Reading a nanobody interface on a DUF2442 protein

An aspartate on a strand of the target is the landmark of this site, with other acidic residues nearby and a helical patch of leucine, valine and tyrosine alongside. The target is a DUF2442 domain-containing protein from Bdellovibrio sp., and the binder is a nanobody. All structures and binding effects here are computed rather than measured.

Target sequence: MSPRAKKVKAVAGYKIEVEFTNGEVKVFDVSQLLDLPVYQPLKNRSYFEKVYIDGGIVQWPNEVDISPDTLYLDSQEVA

Starting nanobody: QVQLVESGGGSVQAGGSLRLSCAASGSTISTYVMAWFRQAPGKGREGVAVIHKDTYYGDAVKGRFTISQDNAKNTLYLQMNSLKPEDTAMYYCAALPPYLSSRRYFRAEYYQYWGQGTQVTVSS

Numbering runs sequentially along each chain, not by an antibody scheme. The landmark is target D65. Apart from K53 in CDR2, which forms a salt bridge with target D69, the nanobody meets the site through its CDR3 loop, and every residue below numbered 97 or higher belongs to that loop. Each step mutates the baseline, the best design so far.

Step 1. What do Y99G and R104K together do to target engagement? Prediction: probably little change. Glycine gives up the tyrosine's packing against target L33, L36 and Y39, but its backbone still hydrogen-bonds to Y39 and S67. Lysine keeps the salt bridge to target D65 and loses the one to E63. The separate effects are unknown, and neither mutation is kept.

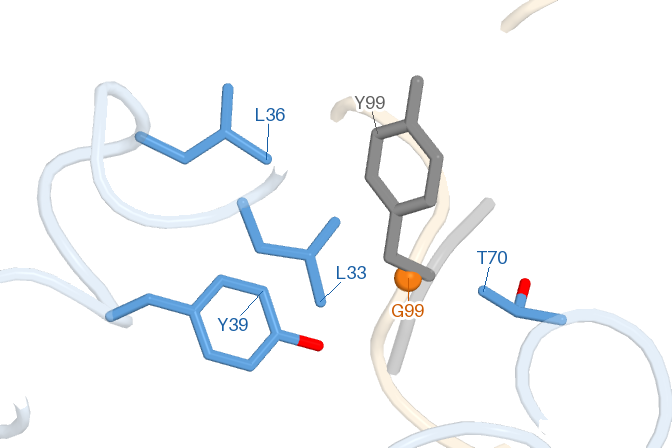
Y99G near target L33, L36 and Y39, with the old side chain gray, the new one orange and target residues blue. Each close-up shows one of several predicted models, with close polar atoms joined by dashes; the description keeps to bonds found in a majority of the models.

Step 2. Is the S101N variant expected to keep, gain or lose binding? Prediction: likely to lose a great deal. The serine rests against target I57 and hydrogen-bonds to D65 through both backbone and side chain. The asparagine variant cannot be placed reliably, perhaps because an amide fits the hydroxyl's spot poorly.

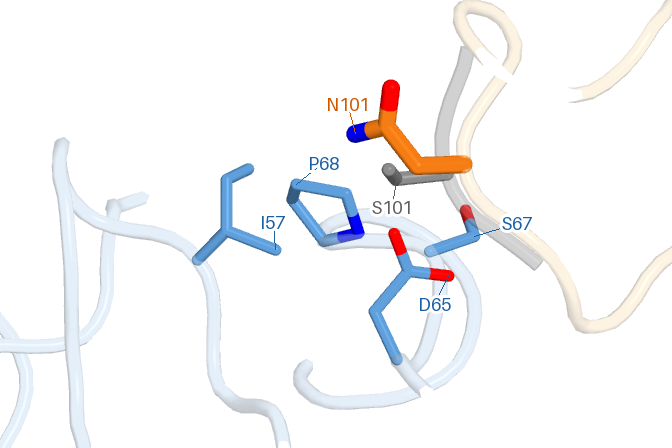
S101N beside target I57, D65 and S67.

Step 3. Does S101E reduce binding? Prediction: no, binding holds. Glutamate loses the side-chain hydrogen bond to target D65, keeps the backbone one and touches S67 as well as I57. Binder R103 moves its salt bridge from target D54 to D65, which may offset the added negative charge. Serine stays.

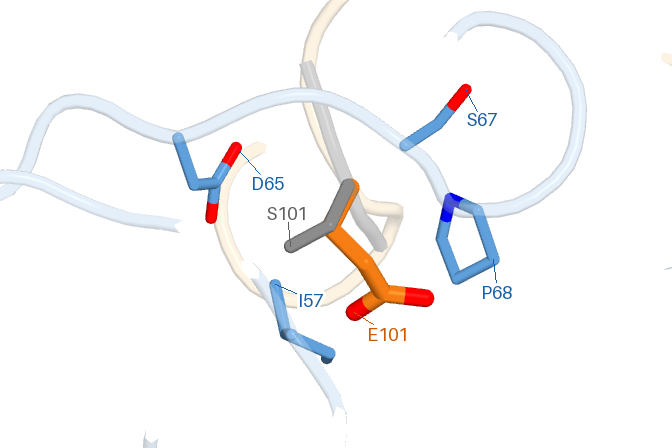
S101E beside target I57, D65 and S67.

Step 4. How does L100W affect engagement? Prediction: probably much weaker engagement. Leucine nestles against target V38 and Y39, whereas tryptophan leaves the binding arrangement uncertain. Its double ring may be too large for this hydrophobic spot.

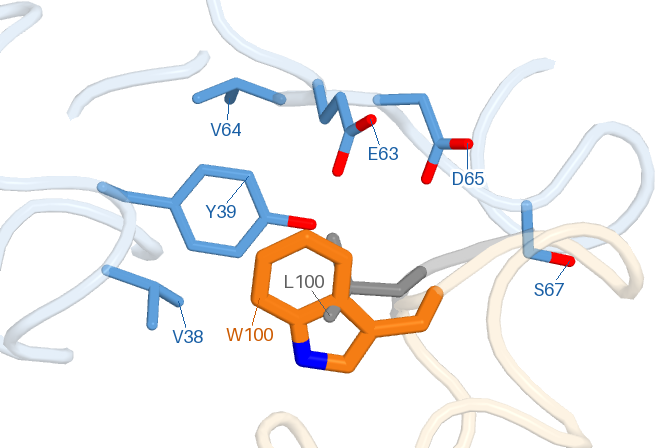
L100W near target V38, Y39 and V64.

Step 5. Should R104Q keep, gain or lose binding? Prediction: likely to gain binding. Arginine's salt bridges to target E63 and D65 give way to a hydrogen bond with D65, while the bond to the E63 backbone survives. A shorter, neutral amide apparently fits better here, even between acidic residues. R104Q enters the baseline.

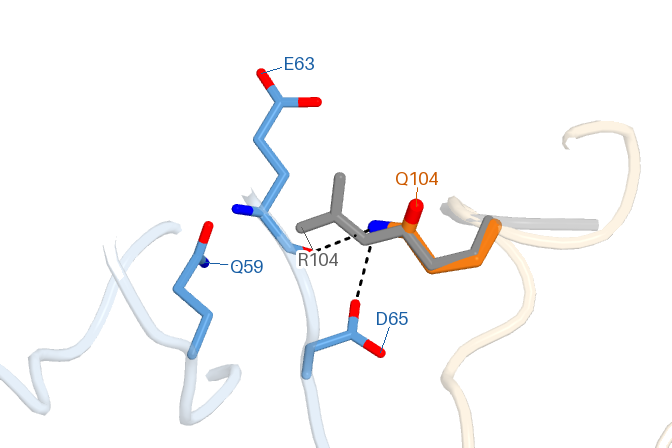
R104Q among target Q59, E63 and D65.

Step 6. Does Y99H reduce binding? Prediction: no, it stays about the same. Histidine reproduces the tyrosine's packing against target L33, L36 and Y39, along with its backbone hydrogen bonds. The smaller ring seems an adequate substitute, but the baseline is unchanged.

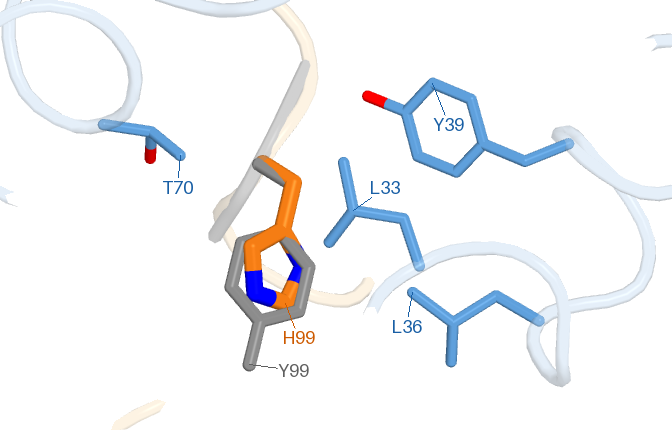
Y99H near target L33, L36 and Y39.

Step 7. What is the consequence of Q104Y for engagement? Prediction: probably far weaker engagement. Tyrosine still lies against target D65 but no longer hydrogen-bonds to it. Binder R103 also turns toward D65, losing both its salt bridge and its hydrogen bond with target D54, so the bulky ring may disturb its neighbor.

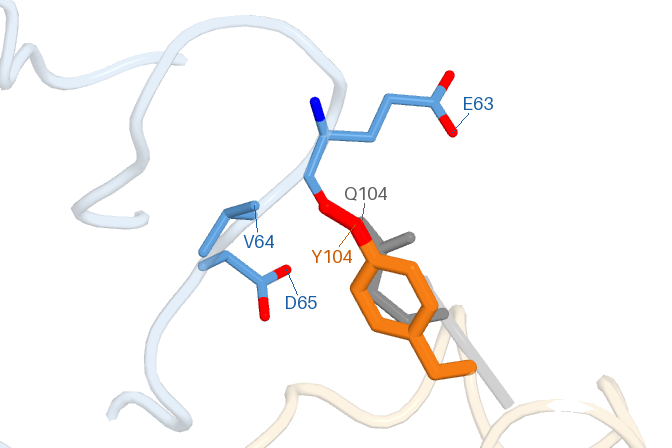
Q104Y beside target E63, V64 and D65.

Step 8. Would Y113W keep, gain or lose binding? Prediction: likely to keep it. Neither aromatic side chain makes a lasting contact with the target, which probably explains the indifference. The mutation is not carried forward.

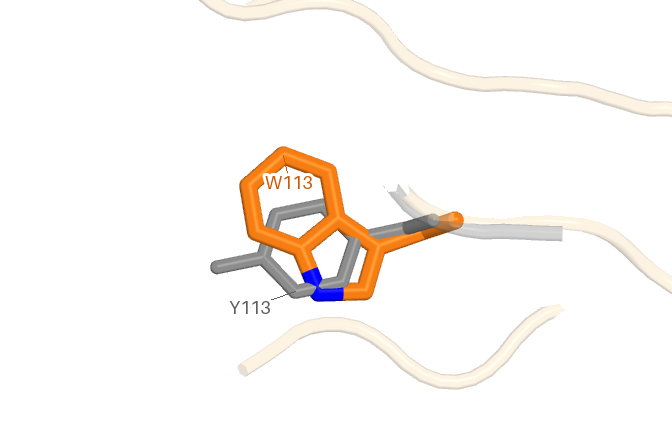
Y113W, with no target residue close enough to draw.

Step 9. Do P98R and Y99H together reduce binding? Prediction: no, they increase it. Proline's backbone hydrogen bond to target T70 disappears, and arginine only grazes S67 and T70. Histidine keeps the tyrosine's contacts and adds packing against T70. Since Y99H alone changes little, P98R appears to matter, by itself or with histidine, perhaps because removing proline lets the loop settle differently. Both join the baseline.

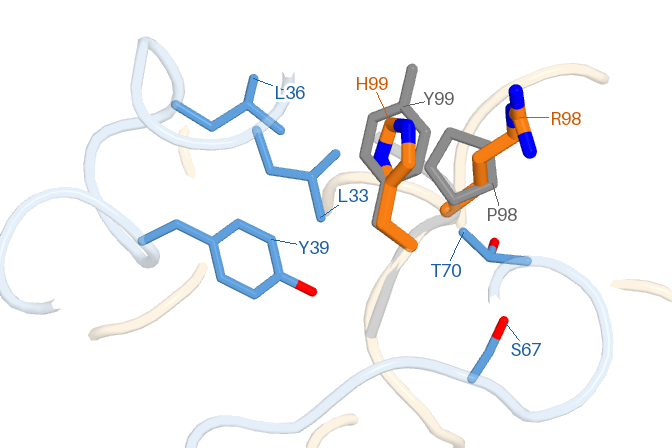
P98R and Y99H near target L33, L36, Y39, S67 and T70.

Step 10. What do S101K and Y110S together do to engagement? Prediction: probably weaken it greatly. In the baseline, S101 fits against target I57 and S67 and bonds to D65, while Y110 covers target V38 and V64 and bonds to the N62 backbone. The double mutant has no dependable modelled position, and neither mutation can be blamed separately.

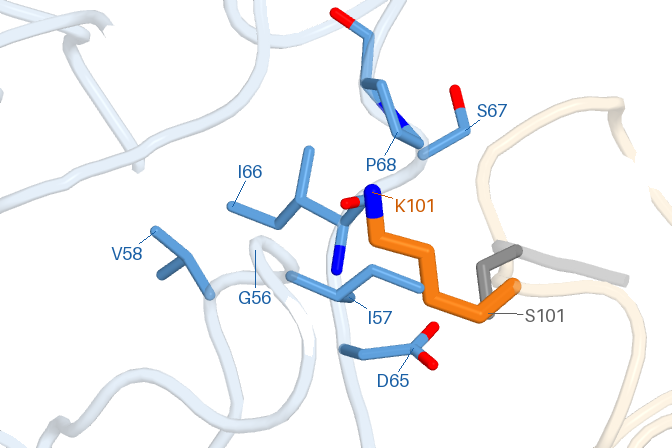
S101K laid onto the earlier design's pose, near target I57, D65 and S67.

Step 11. Is R103G expected to keep, gain or lose binding? Prediction: likely to lose much of it. Arginine forms a salt bridge with target D54, hydrogen-bonds to its backbone and lies along I57. Glycine has no side chain for these jobs and may also loosen the loop. No convincing complex emerges.

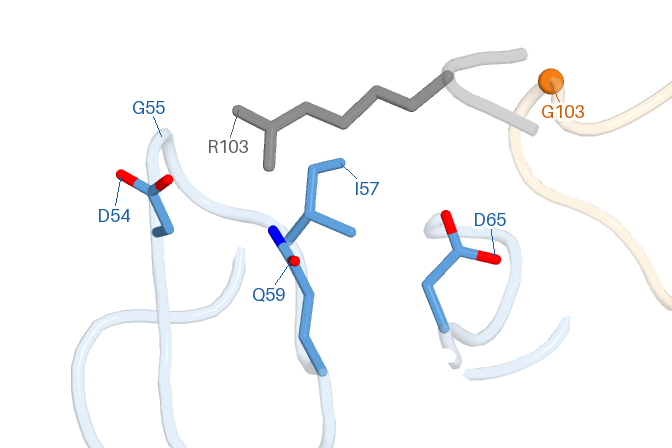
R103G near target D54, G55 and I57.

Step 12. Does S101G reduce binding? Prediction: yes, sharply. Glycine removes the hydroxyl that bonds to target D65, and the nanobody's placement becomes uncertain. Small size alone seems insufficient beside target I57 and S67.

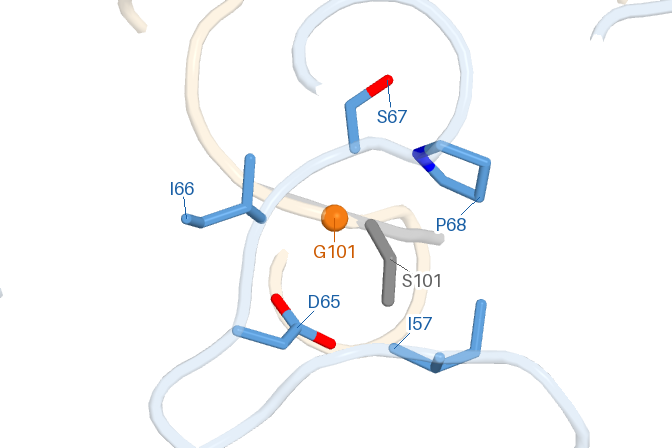
S101G beside target I57, D65 and S67.

Step 13. How does H99R affect engagement? Prediction: probably much weaker engagement. Histidine sits against target L33, L36, Y39 and T70, while the arginine variant finds no reliable fit. A long, charged side chain plausibly suits this largely hydrophobic patch poorly.

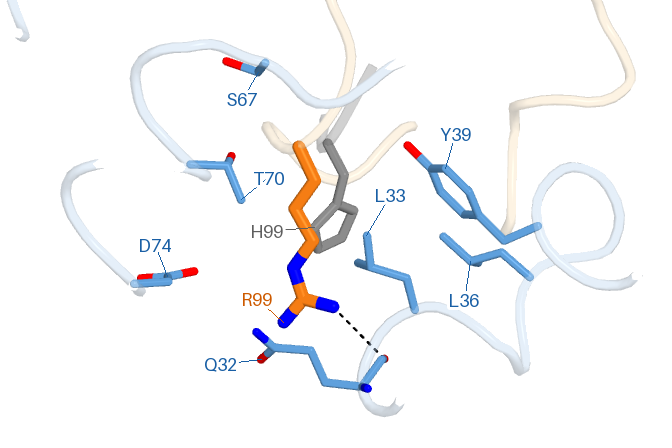
H99R near target L33, L36, Y39 and T70.

Step 14. Should Y110E keep, gain or lose binding? Prediction: likely to lose a great deal. The ring that covers target V38 and V64 is gone, and the complex cannot be modelled with confidence. Repulsion between the new glutamate and nearby target E63 is a possible cause.

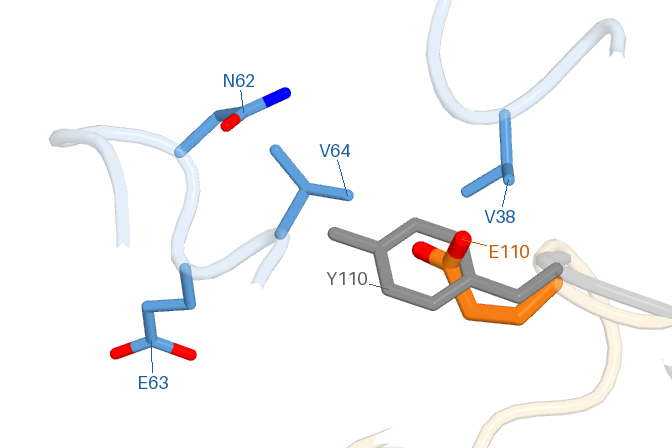
Y110E laid onto the earlier design's pose, near target V38, N62, E63 and V64.

Step 15. Does H99F reduce binding? Prediction: yes, by a large margin. Yet phenylalanine touches the same target residues as histidine and keeps the backbone hydrogen bonds to Y39 and S67. The contacts do not explain this result.

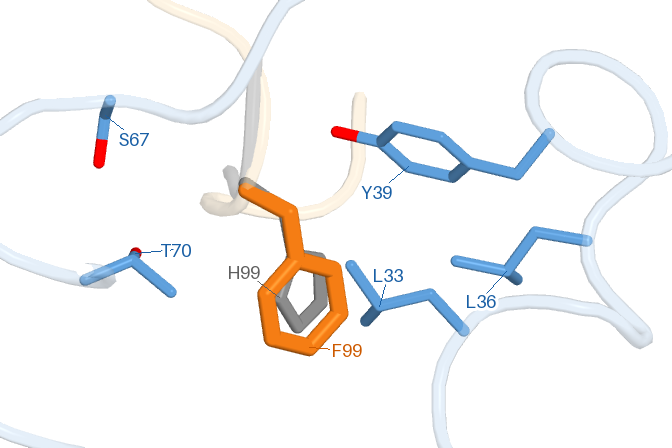
H99F near target L33, L36, Y39 and T70.

Step 16. What does R103A do to engagement? Prediction: probably weakens it greatly. Alanine loses the contacts with target D54 and I57 and merely brushes D65. New packing between binder P97 and target L36 does not compensate. With glycine also faring badly, arginine's reach and charge seem important.

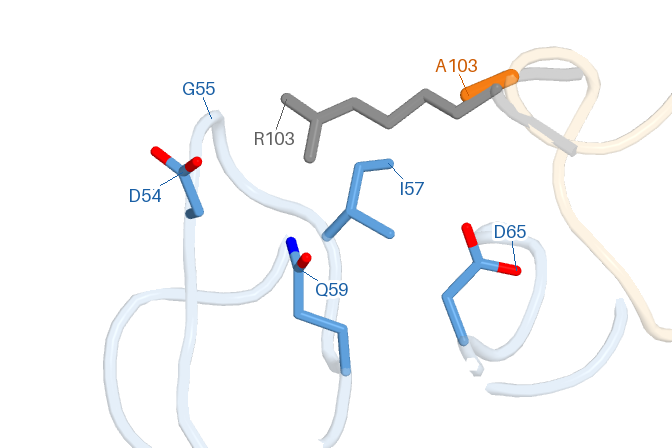
R103A near target D54, I57 and D65.

Step 17. Would Y110R keep, gain or lose binding? Prediction: likely to gain binding. Arginine retains the hydrogen bond to the target N62 backbone and the packing against V64, but leaves V38. No new contact accounts for the gain, though general attraction to this acidic surface would fit the opposite result with glutamate. Y110R enters the baseline.

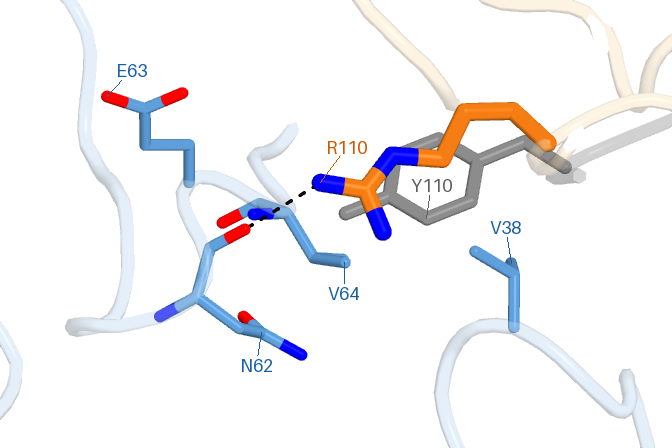
Y110R near target V38, N62, E63 and V64.

Step 18. Does Q104H reduce binding? Prediction: yes, sharply. Histidine preserves the hydrogen bonds to target D65 and the E63 backbone, but binder H99 loses touch with target L36, and R103 abandons D54 for E63 and D65. As with tyrosine, a ring here seems to displace the neighboring arginine.

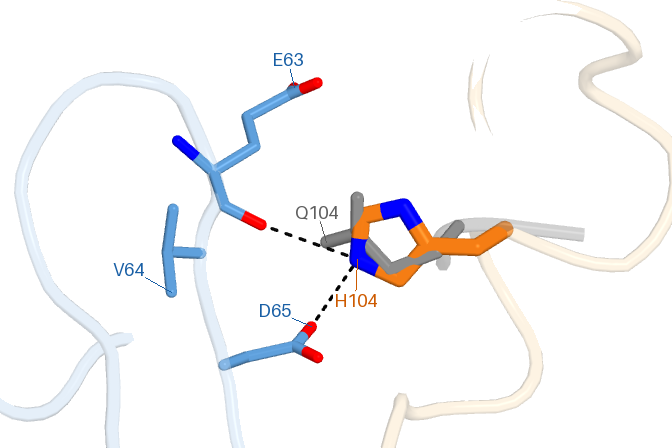
Q104H beside target E63, V64 and D65.

Step 19. What is the consequence of R107Y for engagement? Prediction: probably weaker engagement. Arginine forms a salt bridge with target E63, whereas tyrosine makes no persistent contact. The lost charge pair is the likely cost, and arginine stays.

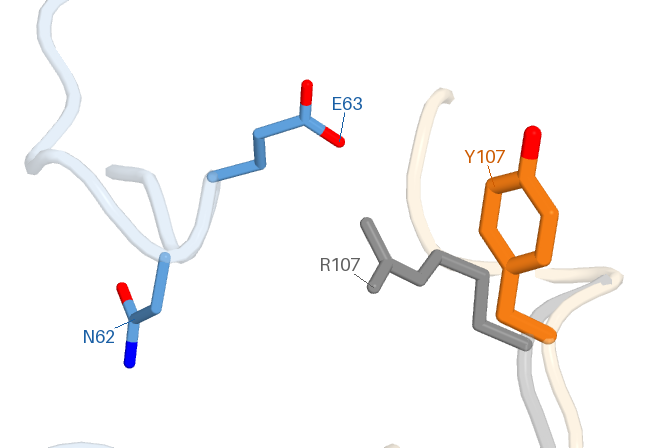
R107Y near target N62 and E63.

The best design overall is the baseline from step 17, which carries P98R, Y99H, R104Q and Y110R. It is predicted to bind far better than the starting nanobody, and its interface is modelled with confidence.

Final nanobody: QVQLVESGGGSVQAGGSLRLSCAASGSTISTYVMAWFRQAPGKGREGVAVIHKDTYYGDAVKGRFTISQDNAKNTLYLQMNSLKPEDTAMYYCAALPRHLSSRQYFRAERYQYWGQGTQVTVSS

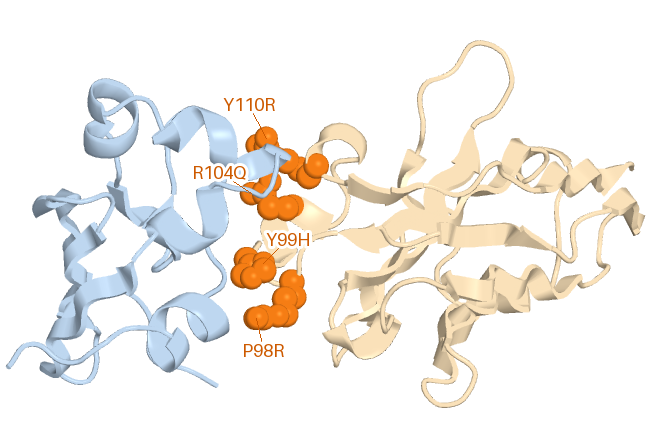
The whole final complex, with the target pale blue, the binder pale orange and side chains that differ from the start as orange spheres.

Along the target's acidic strands, the predictions favor positive charge at particular binder positions: R103 reaching D54, R107 pairing with E63, and R110 beside N62 and V64. At target D65 they favor neutral hydrogen-bond partners, S101 and Q104, although glutamate at 101 is tolerated in the starting design.

On the helical patch, they favor binder L100 against target V38 and Y39, and H99, accompanied by R98, against L33, L36, Y39 and T70, with its backbone bonded to Y39 and S67. Binder K53 and Q112 also meet target D69 and P37 respectively, but their importance is untested.

The predictions argue against arginine or phenylalanine in place of H99, tryptophan at 100, asparagine or glycine at 101, trimming R103, rings at 104, tyrosine at 107 and glutamate at 110.